Side-chain swaps in an antibody Fv against a Roseateles PEP-CTERM protein

The target was a PEP-CTERM sorting domain-containing protein from Roseateles: MKFKTLSSLSSLFMLGWLAVLGPANASPITYEFSGVVASDTAERGWQQFTGSFSFDSVALDAIADPSTAAYAHAGAPWGMSVSFDGGPALLLDSSFNMLVSNDLQGADQWGALAQNGSGSEVFSLSLIDVSASVFDSDALPLGGLTLGNFSFNSFRYESADAELQGQLGSLYCVAGCEAQPPVPVPEPGSLALVAAGLVAMLLRRQGSGR

The starting Fv, numbered sequentially along each chain, was: VH: EVQLVESGGGLIQPGGSLRLSCAASGLDIGDYNISWVRQAPGKGLEWVSVINWVGYTNYADSVKGRFTISRDNSKNTLYLQMNSLRAEDTAVYYCARASTLNGSWGQGTLVTVSS VL: DIQMTQSPSSLSASVGDRVTITCQASQDNLFEFNWYQQKPGKAPKLLIYDAFHLQTGVPSRFSGSGSGTDFTFTISSLQPEDIATYYCQQKNFFTLTFGQGTRLEIK

Predicted starting complex, target first:
């Protein structure tokens, strides 16, 4: 008898309204990373790298595979920036693709592939947990990536005449990750000593009593 | 210079086994994703298997359960153990570095599965 | 499992013609797409990486385009030395897949 109340139509209209507004409010998720070069076929002499990447917290999975998801990004504000040995930043923001695999042949995997506008330079990151305990789905890891939870990590840089490989030493979410417990603030002095190239790291400087 | 050299091919009867080797020089195979790719006579390229830099492996559906990819980093050598061979496994088998910009391929080794 | 479908499977054209080969992936994904040339008795040779970038030493008459699931390889003005079979390839960190190939002949 209550069919004529039409409250269902109002609910559908409100749901349509909410759907239009919801995804537009998500902020970028940004990580900063650093690491070391272990192999350098072009003998460029690079020893270390620092960088950042940003991805969309509401990016859609482009793959119908239940164990692997791909998340595509093109152009600002997404992408990756990398500097070797404090040199000029390589802007790899033309294409930034992220893969997440949950329990694929017994492992959890996260990978990112970034390219510049000409496609002449490719930078990739790979994280693998052979215990398959880091992820419970192939969804975006909105709760954050913790480098120490992975069995292995690697970077690769490629150009037409160079191939570099090595490992990450750090990976931190600096913006947009889901709520985390507040970081304990140690003694005021412990925030002081951070590499100059990482502004967020500088803001958390650990002014340790030397 | 990077070189990949395949060996171990030959004539085998259906149901038999062979092990292929891919000897590498000019790179450390443990640092790369390396694939086996095959090509039946007069046919196209077919991916068979890959081993990634951590030693994690994947296979084409047509060979799952019969073929095993492995490597020995101390010998800088990739292997493909092929069991329960079938006539449709007859092909030239290549090892190939799965690099985005700097791919390297071996010359191939022929496997013939025939009665 | 990912399927890569090339069209046409074979093709005959005259020197100077524009040649177009297409490749369609079964899944809408973001993997690298490459194009390979294989001449008889030789290992495959990379021509185009990441859909549209020419490998060093590859003539400018070769080009690629596309995104998503649909990719195109073009020879702007066919030359006699372009007789070969052409393959598209998709790869990621975990898998690698080829199209069935397109055999190109010169009239």
């Amino acid at each position: 008898m209550k069919f004529k109340t039409l409250s269902s139509l109002s609910s559908l209209f409100m749901l349509g309204w909410l759907a239009v507004l919801g995804p537009a409010n998500a902020s970028p998720i940004t990580y900063e990373f650093s690491g070391v070069v272990a192999s350098d076929t072009a003998e460029r002499g690079w020893q270390q790298f620092t960088g950042s990447f940003s991805f969309d917290s509401v990016a859609l999975d482009a793959i119908a595979d239940p164990s692997t998801a791909a998340y595509a990004h093109a152009g600002a504000p997404w992408g990756m920036s990398v500097s070797f040995d404090g040199g000029p930043a390589l802007l790899l923001d033309s294409s930034f693709n992220m893969l997440v695999s949950n329990d694929l042949q017994g492992a959890d995997q996260w990978g990112a592939l970034a390219q510049n506008g000409s496609g002449s330079e490719v930078f990739s990151l790979s994280l693998i947990d052979v215990s398959a305990s880091v992820f419970d789905s192939d969804a975006l890891p909105l709760g954050g990536l913790t480098l120490g939870n992975f069995s292995f990590n690697s970077f690769r840089y490629e150009s037409a005449d160079a191939e570099l490989q090595g490992q990450l030493g750090s990976l931190y979410c600096v913006a947009g990750c889901e709520a985390q417990p507040p970081v304990p603030v140690p003694e005021p002095g412990s925030l002081a000593l951070v590499a100059a190239g990482l502004v967020a790291m500088l803001l958390r400087r650990q002014g340790s009593g030397r | 210079e990077v070189q990949l050299v395949e060996s171990g091919g030959g004539l085998i009867q259906p149901g038999g086994s062979l092990r292929l080797s891919c000897a590498a020089s000019g790179l450390d195979i443990g640092d790369y994703n390396i694939s086996w790719v095959r090509q039946a006579p007069g046919k196209g390229l077919e991916w068979v298997s890959v081993i990634n830099w951590v030693g994690y492996t994947n296979y084409a559906d047509s060979v799952k359960g019969r073929f095993t990819i492995s490597r020995d980093n101390s010998k800088n050598t990739l292997y493909l153990q092929m069991n329960s061979l079938r006539a449709e496994d007859t092909a030239v088998y290549y090892c190939a570095r799965a690099s985005t910009l700097n791919g390297s391929w071996g010359q191939g080794t022929l496997v013939t599965v025939s009665s | 499992d990912i399927q890569m479908t090339q069209s046409p499977s074979s093709l005959s054209a005259s020197v100077g013609d524009r040649v177009t080969i297409t490749c369609q992936a079964s899944q809408d994904n973001l993997f690298e797409f490459n194009w390979y040339q294989q001449k008889p008795g030789k290992a495959p040779k990379l021509l185009i990486y990441d859909a549209f970038h020419l490998q060093t030493g590859v003539p400018s008459r070769f080009s690629g385009s596309g995104s998503g699931t649909d990719f195109t390889f073009t020879i702007s003005s066919l030359q006699p030395e372009d007789i070969a079979t052409y393959y598209c390839q998709q790869k990621n960190f975990f898998t690698l897949t080829f199209g069935q190939g397109t055999r190109l002949e010169i009239k």

Every structure and binding outcome below was predicted by computation, and nothing was measured.

Round 1 combined heavy-chain D31L with light-chain F31S and F52A, and predicted binding was reduced. Heavy-chain Asp31 had made a backbone hydrogen bond to target Gln165, light-chain Phe31 had rested on target Leu99, and Phe52 had lacked a stable partner. The variant could not be placed reliably, although losing the hydrophobic cover over Leu99 was a plausible cost.

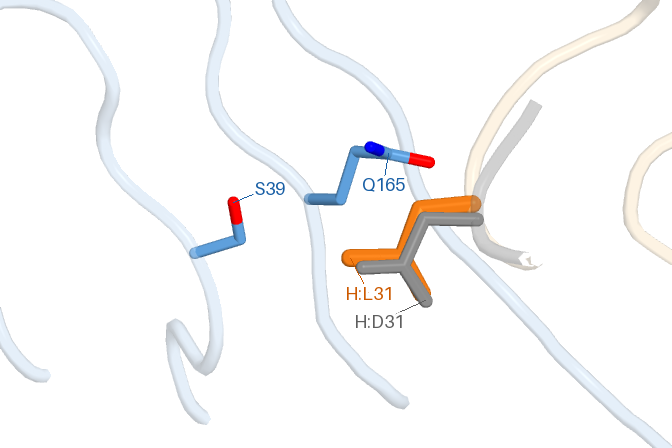
Heavy-chain D31L is overlaid on the earlier pose near target Ser39 and Gln165, with the old side chain gray, the new one orange and target residues blue. The close-ups each come from a single predicted structure, whose polar contacts are dashed; the text goes by what most predictions agree on, which may be fewer bonds.

Round 2 introduced T100R and N102R in heavy-chain CDR-H3, which improved predicted binding. Thr100 had offered a backbone hydrogen bond to target Glu158, whereas Arg100 formed a salt bridge with it and lay against target Val122, probably benefiting from both charge and reach. Arg102 gave up the asparagine's hydrogen bonds to the backbone of target Ser159 and Ala162 and found no lasting replacement. Both swaps entered the working design.

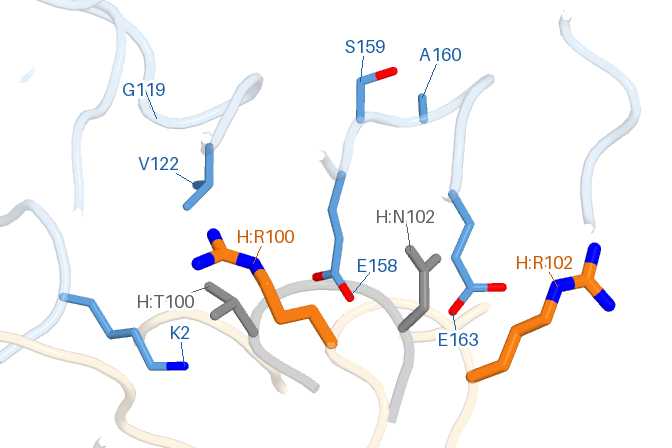
Heavy-chain T100R and N102R are shown with target Val122, Glu158, Ser159 and Glu163.

In round 3, heavy-chain S99R with light-chain L30V and F33E gave a much poorer predicted binder. Ser99 had hydrogen-bonded to target Glu163, and Phe33 had made no consistent contact. Leu30, in CDR-L1, had packed against target Ala70, Ala72 and Asn97, with a backbone hydrogen bond to Asn97. No dependable pose emerged, but arginine may have been too bulky and valine too short.

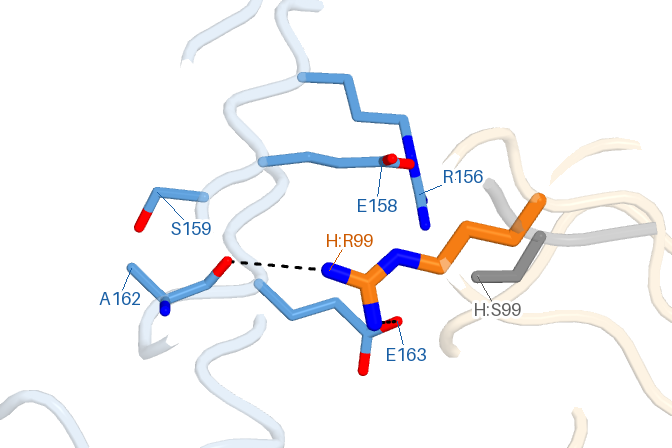
Heavy-chain S99R is shown with target Arg156, Glu158 and Glu163.

Round 4 tested heavy-chain R100K with light-chain F33Y and D50G, and was predicted to impair binding. Lys100 still touched target Val122 and Glu158 but lost the salt bridge, and the pose moved. Tyr33 only grazed target Arg210, while Gly50 dropped a faint contact with target Gly119. A new salt bridge from heavy-chain Arg102 to target Glu163 apparently did not compensate.

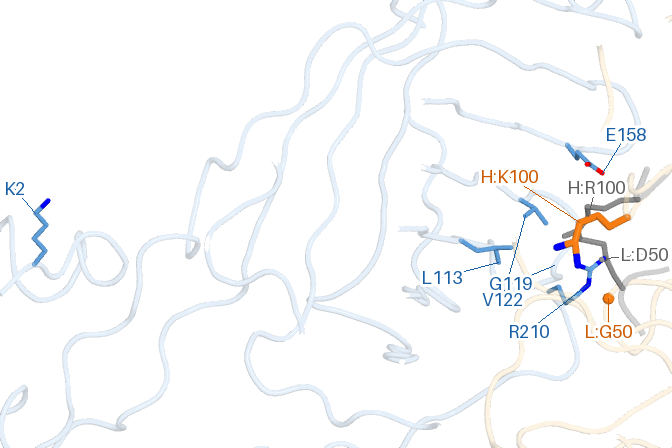
Heavy-chain R100K and light-chain D50G are shown with target Gly119, Val122 and Glu158.

The light-chain swaps D50E, F52E and F94K in round 5 sharply reduced predicted binding. Asp50 and Phe52 had only brushed the target loop at Ser118 and Gly119, but Phe94, in CDR-L3, had covered target Leu99 and Gln109. The complex was too uncertain to interpret, though placing a charge on this partly hydrophobic surface was a likely penalty.

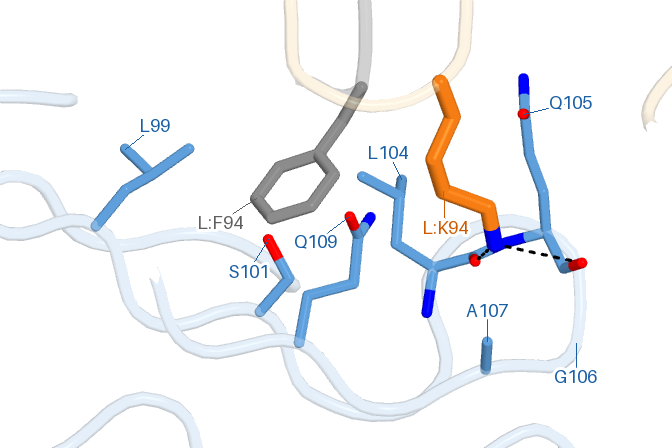
Light-chain F94K is shown with target Leu99, Leu104 and Gln109.

Round 6 paired heavy-chain N33G and R100K, yielding a poorer predicted binder. Gly33 lost a marginal contact with target Gln165. Lys100 kept target Val122 but no longer engaged Glu158, and the pose again shifted. Together with round 4, this suggested that arginine's broad guanidinium group mattered beyond its positive charge, although R100K was never tested alone.

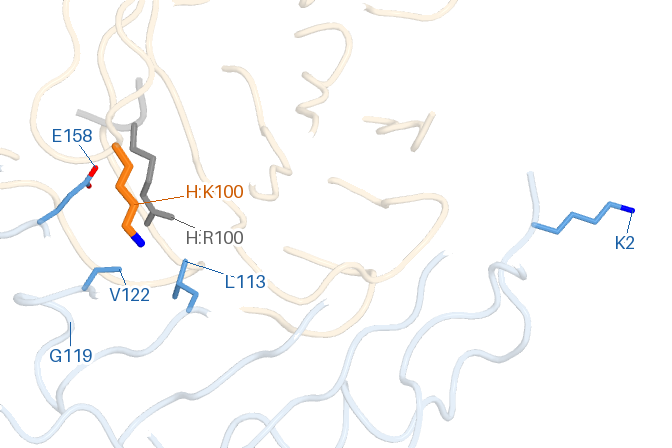
Heavy-chain R100K is shown with target Leu113, Val122 and Glu158.

With heavy-chain Y59W and light-chain F31L in round 7, predicted binding was essentially unchanged. Trp59 preserved the backbone hydrogen bond to target Gln105 and added packing there. Leu31 stayed on target Leu99 but did not reach Leu113 as phenylalanine had, and heavy-chain Arg100 lost its salt bridge. Gains and losses may have cancelled, and neither swap was kept.

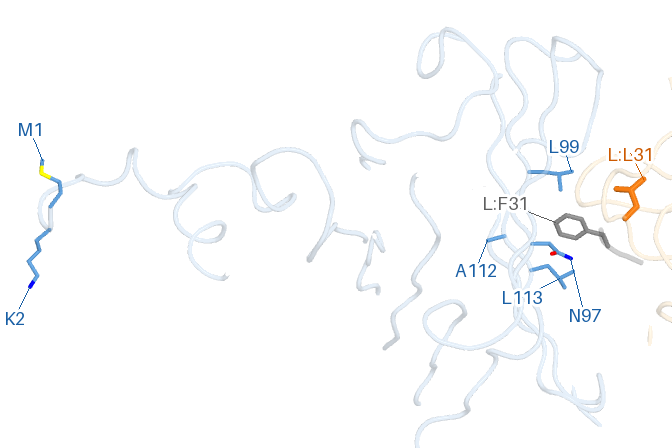
Light-chain F31L is shown with target Asn97, Leu99 and Leu113.

Round 8 brought together heavy-chain Y32F and light-chain L30S and E32Q, and was predicted to impair binding severely. Tyr32 had packed and hydrogen-bonded with target Thr41, while Glu32 had no regular partner. The variant had no trustworthy pose. Serine would have removed most of Leu30's nonpolar surface against target Ala70, Ala72 and Asn97, making it a plausible cause.

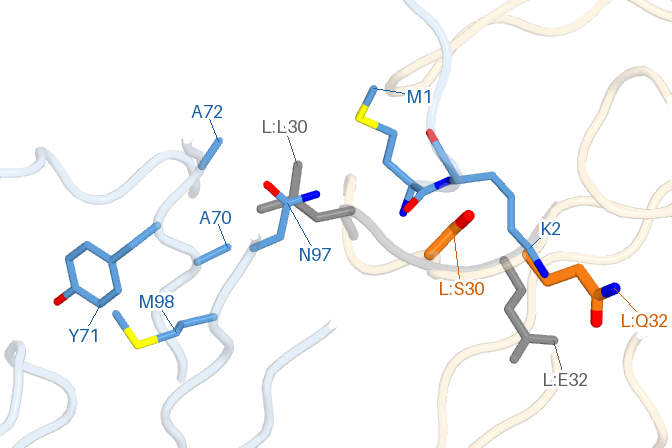
Light-chain L30S and E32Q are overlaid on the earlier pose near target Ala70, Ala72 and Asn97.

Heavy-chain Y56R and light-chain F31Y, in round 9, produced a far poorer predicted binder. Tyr56, in CDR-H2, had lain on target Ile128, Val130 and Phe152, and Phe31 on target Leu99 and Leu113. Each swap added polarity at a hydrophobic patch, but without a reliable complex their effects could not be separated.

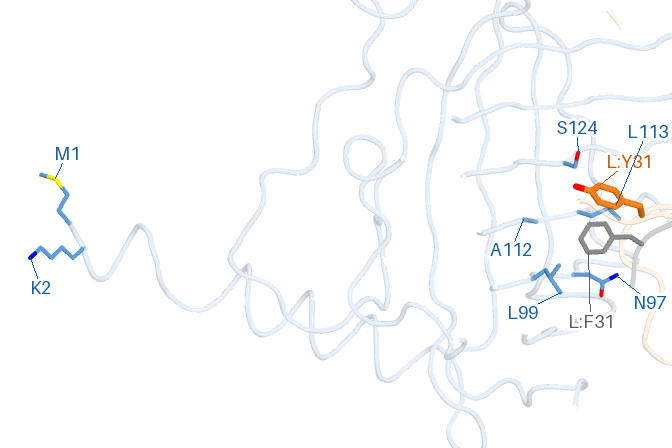
Light-chain F31Y is shown with target Asn97, Leu99 and Leu113.

Round 10 made heavy-chain N33D, V54S and L101M, and predicted binding was improved. Asp33 formed a salt bridge with target Arg156, where asparagine had only skimmed Gln165. Flexible Met101 spread across target Ser120, Val122, Glu158 and Ser159, while leucine had met Ser159 and Ala160. These gains seemingly outweighed Ser54's looser contact with target Phe152 and the loss of the salt bridge from heavy-chain Arg100, which now packed against target Leu113. All three swaps were carried forward.

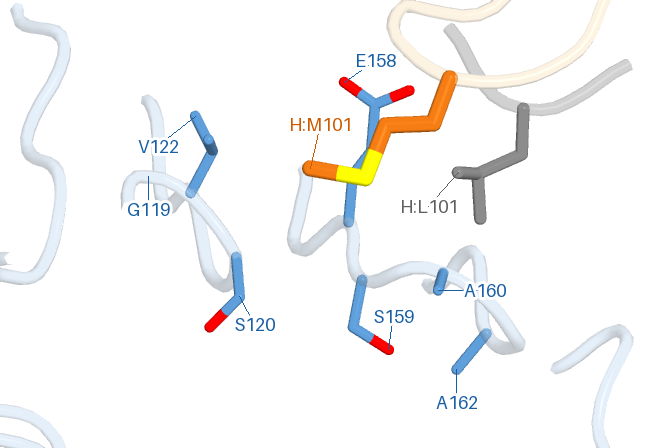
Heavy-chain L101M is shown with target Ser120, Val122, Glu158 and Ser159.

In round 11, heavy-chain Y32F and N58Q with light-chain F93L gave a better predicted binder. Phe32 retained tyrosine's packing on target Thr41 and Glu163, suggesting that the hydroxyl was dispensable here. Gln58 lightly touched target Gln109 as well as Gln105. Leu93 kept target Gly111, Ala112 and Leu113 but released Leu99 and Ser124. These contacts did not clearly explain the gain, although heavy-chain Arg97 recovered a salt bridge with target Glu163. The working design took all three swaps.

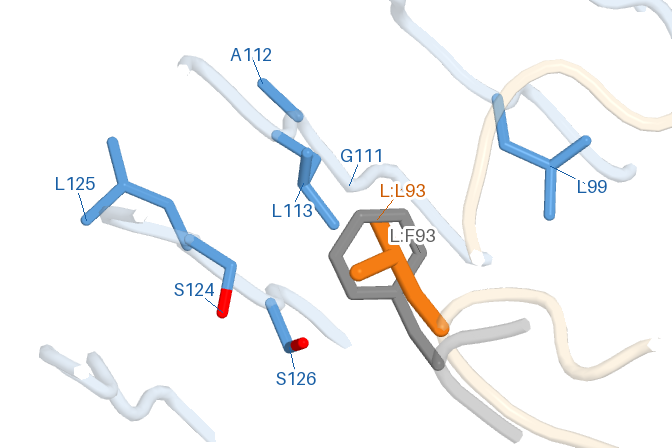
Light-chain F93L is shown with target Leu99, Gly111, Ala112, Leu113 and Ser124.

Round 12 applied heavy-chain N52E and W53A, which were predicted to improve binding. Glu52, like asparagine, scarcely met target Ile128. Trp53 had spanned target Ala38, Ser154 and Gln165 through Gln167, whereas Ala53 kept only Gln165. Lost packing did not account for the improvement, but removing the bulky ring may have let the Fv settle, since light-chain Leu93 now reached target Leu99. Both swaps were retained.

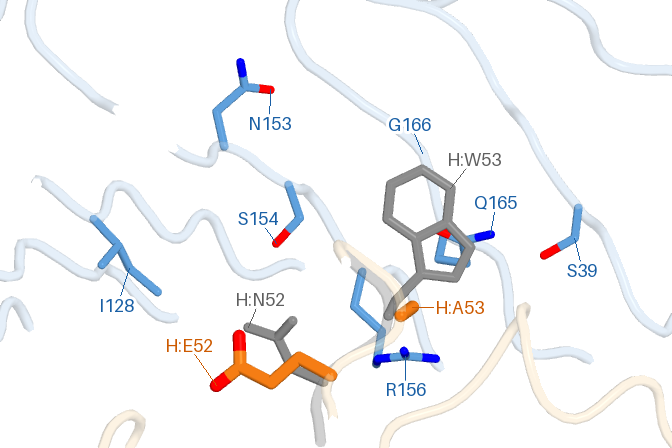
Heavy-chain W53A and N52E are shown with target Ile128, Ser154 and Gln165.

Round 13 combined heavy-chain S54V with light-chain L30I and F94Y, and predicted binding was reduced. Val54 gained packing on target Phe152 and Gln167, but Ile30 lost leucine's hold on target Ala72 and Asn97, including the backbone hydrogen bond. Tyr94 hydrogen-bonded to the backbone of target Leu99 and Gln109, yet no longer packed against Val100, Trp110 or Gly111. The pose shifted, and the new polar bonds apparently did not repay the lost fit.

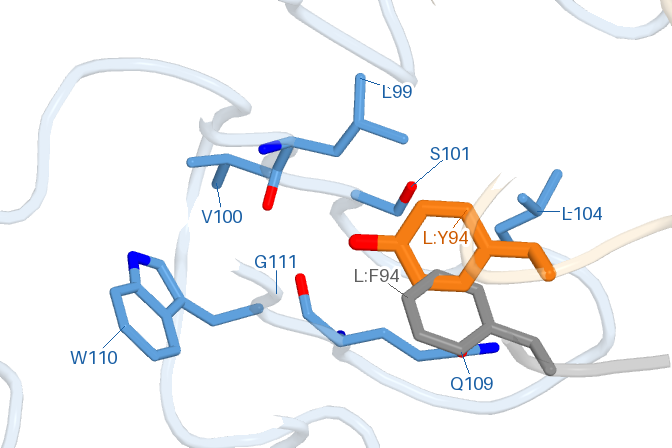
Light-chain F94Y is shown with target Leu99, Val100, Gln109, Trp110 and Gly111.

Light-chain L30I, L93F and F94Y, in round 14, were predicted to impair binding. Phe93 touched the same target residues as leucine. Ile30 again disengaged, perhaps because it branches closer to the backbone, and Tyr94 covered only target Leu99, Leu104 and Gln109. The swaps shared with round 13 were the likelier causes, though neither was isolated.

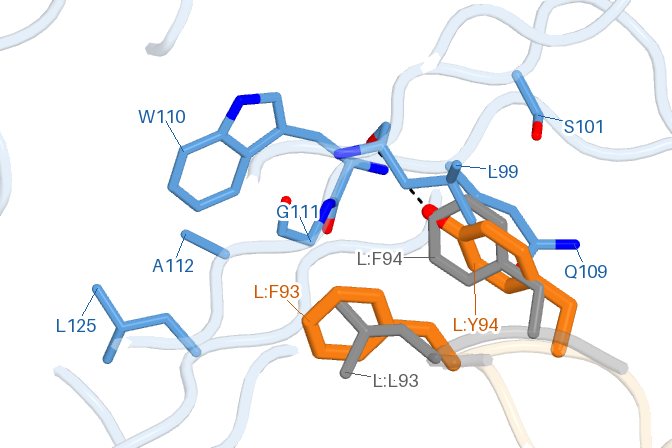
Light-chain F94Y and L93F are shown with target Leu99, Gln109, Gly111 and Ala112.

The best design came from round 12 and was a far better predicted binder than the start, with a confidently modelled interface. It carried heavy-chain Y32F, N33D, N52E, W53A, V54S, N58Q, T100R, L101M and N102R, plus light-chain F93L.

Its sequence was: VH: EVQLVESGGGLIQPGGSLRLSCAASGLDIGDFDISWVRQAPGKGLEWVSVIEASGYTQYADSVKGRFTISRDNSKNTLYLQMNSLRAEDTAVYYCARASRMRGSWGQGTLVTVSS VL: DIQMTQSPSSLSASVGDRVTITCQASQDNLFEFNWYQQKPGKAPKLLIYDAFHLQTGVPSRFSGSGSGTDFTFTISSLQPEDIATYYCQQKNLFTLTFGQGTRLEIK

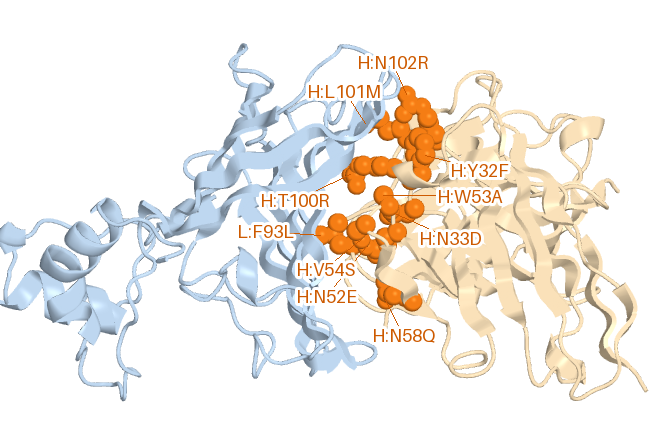
The whole complex is shown with the target pale blue, the binder pale orange and side chains that differ from the start as orange spheres.

Overall, the predictions favored nonpolar light-chain side chains on the target strands around Leu99: phenylalanine at 31 and 94, leucine at 93, and leucine at 30 against target Ala72 and Asn97. On the heavy chain, they favored Tyr56 over target Ile128, Val130 and Phe152, with Asp33 and Arg97 complementing target Arg156 and Glu163. Long side chains suited the region around target Val122 and Glu158, where heavy-chain Met101 packed and Arg100 ultimately hydrogen-bonded to target Gln115 and, through a backbone bond, to Glu158. Small residues sufficed at heavy-chain 53 and 54.

The predictions disfavored valine, isoleucine or serine at light-chain 30, hydroxyl-bearing or charged replacements at light-chain 31 and 94, and, on the heavy chain, arginine at 56 or 99 and lysine at 100. Because every round combined swaps, these preferences remained inferences about individual positions.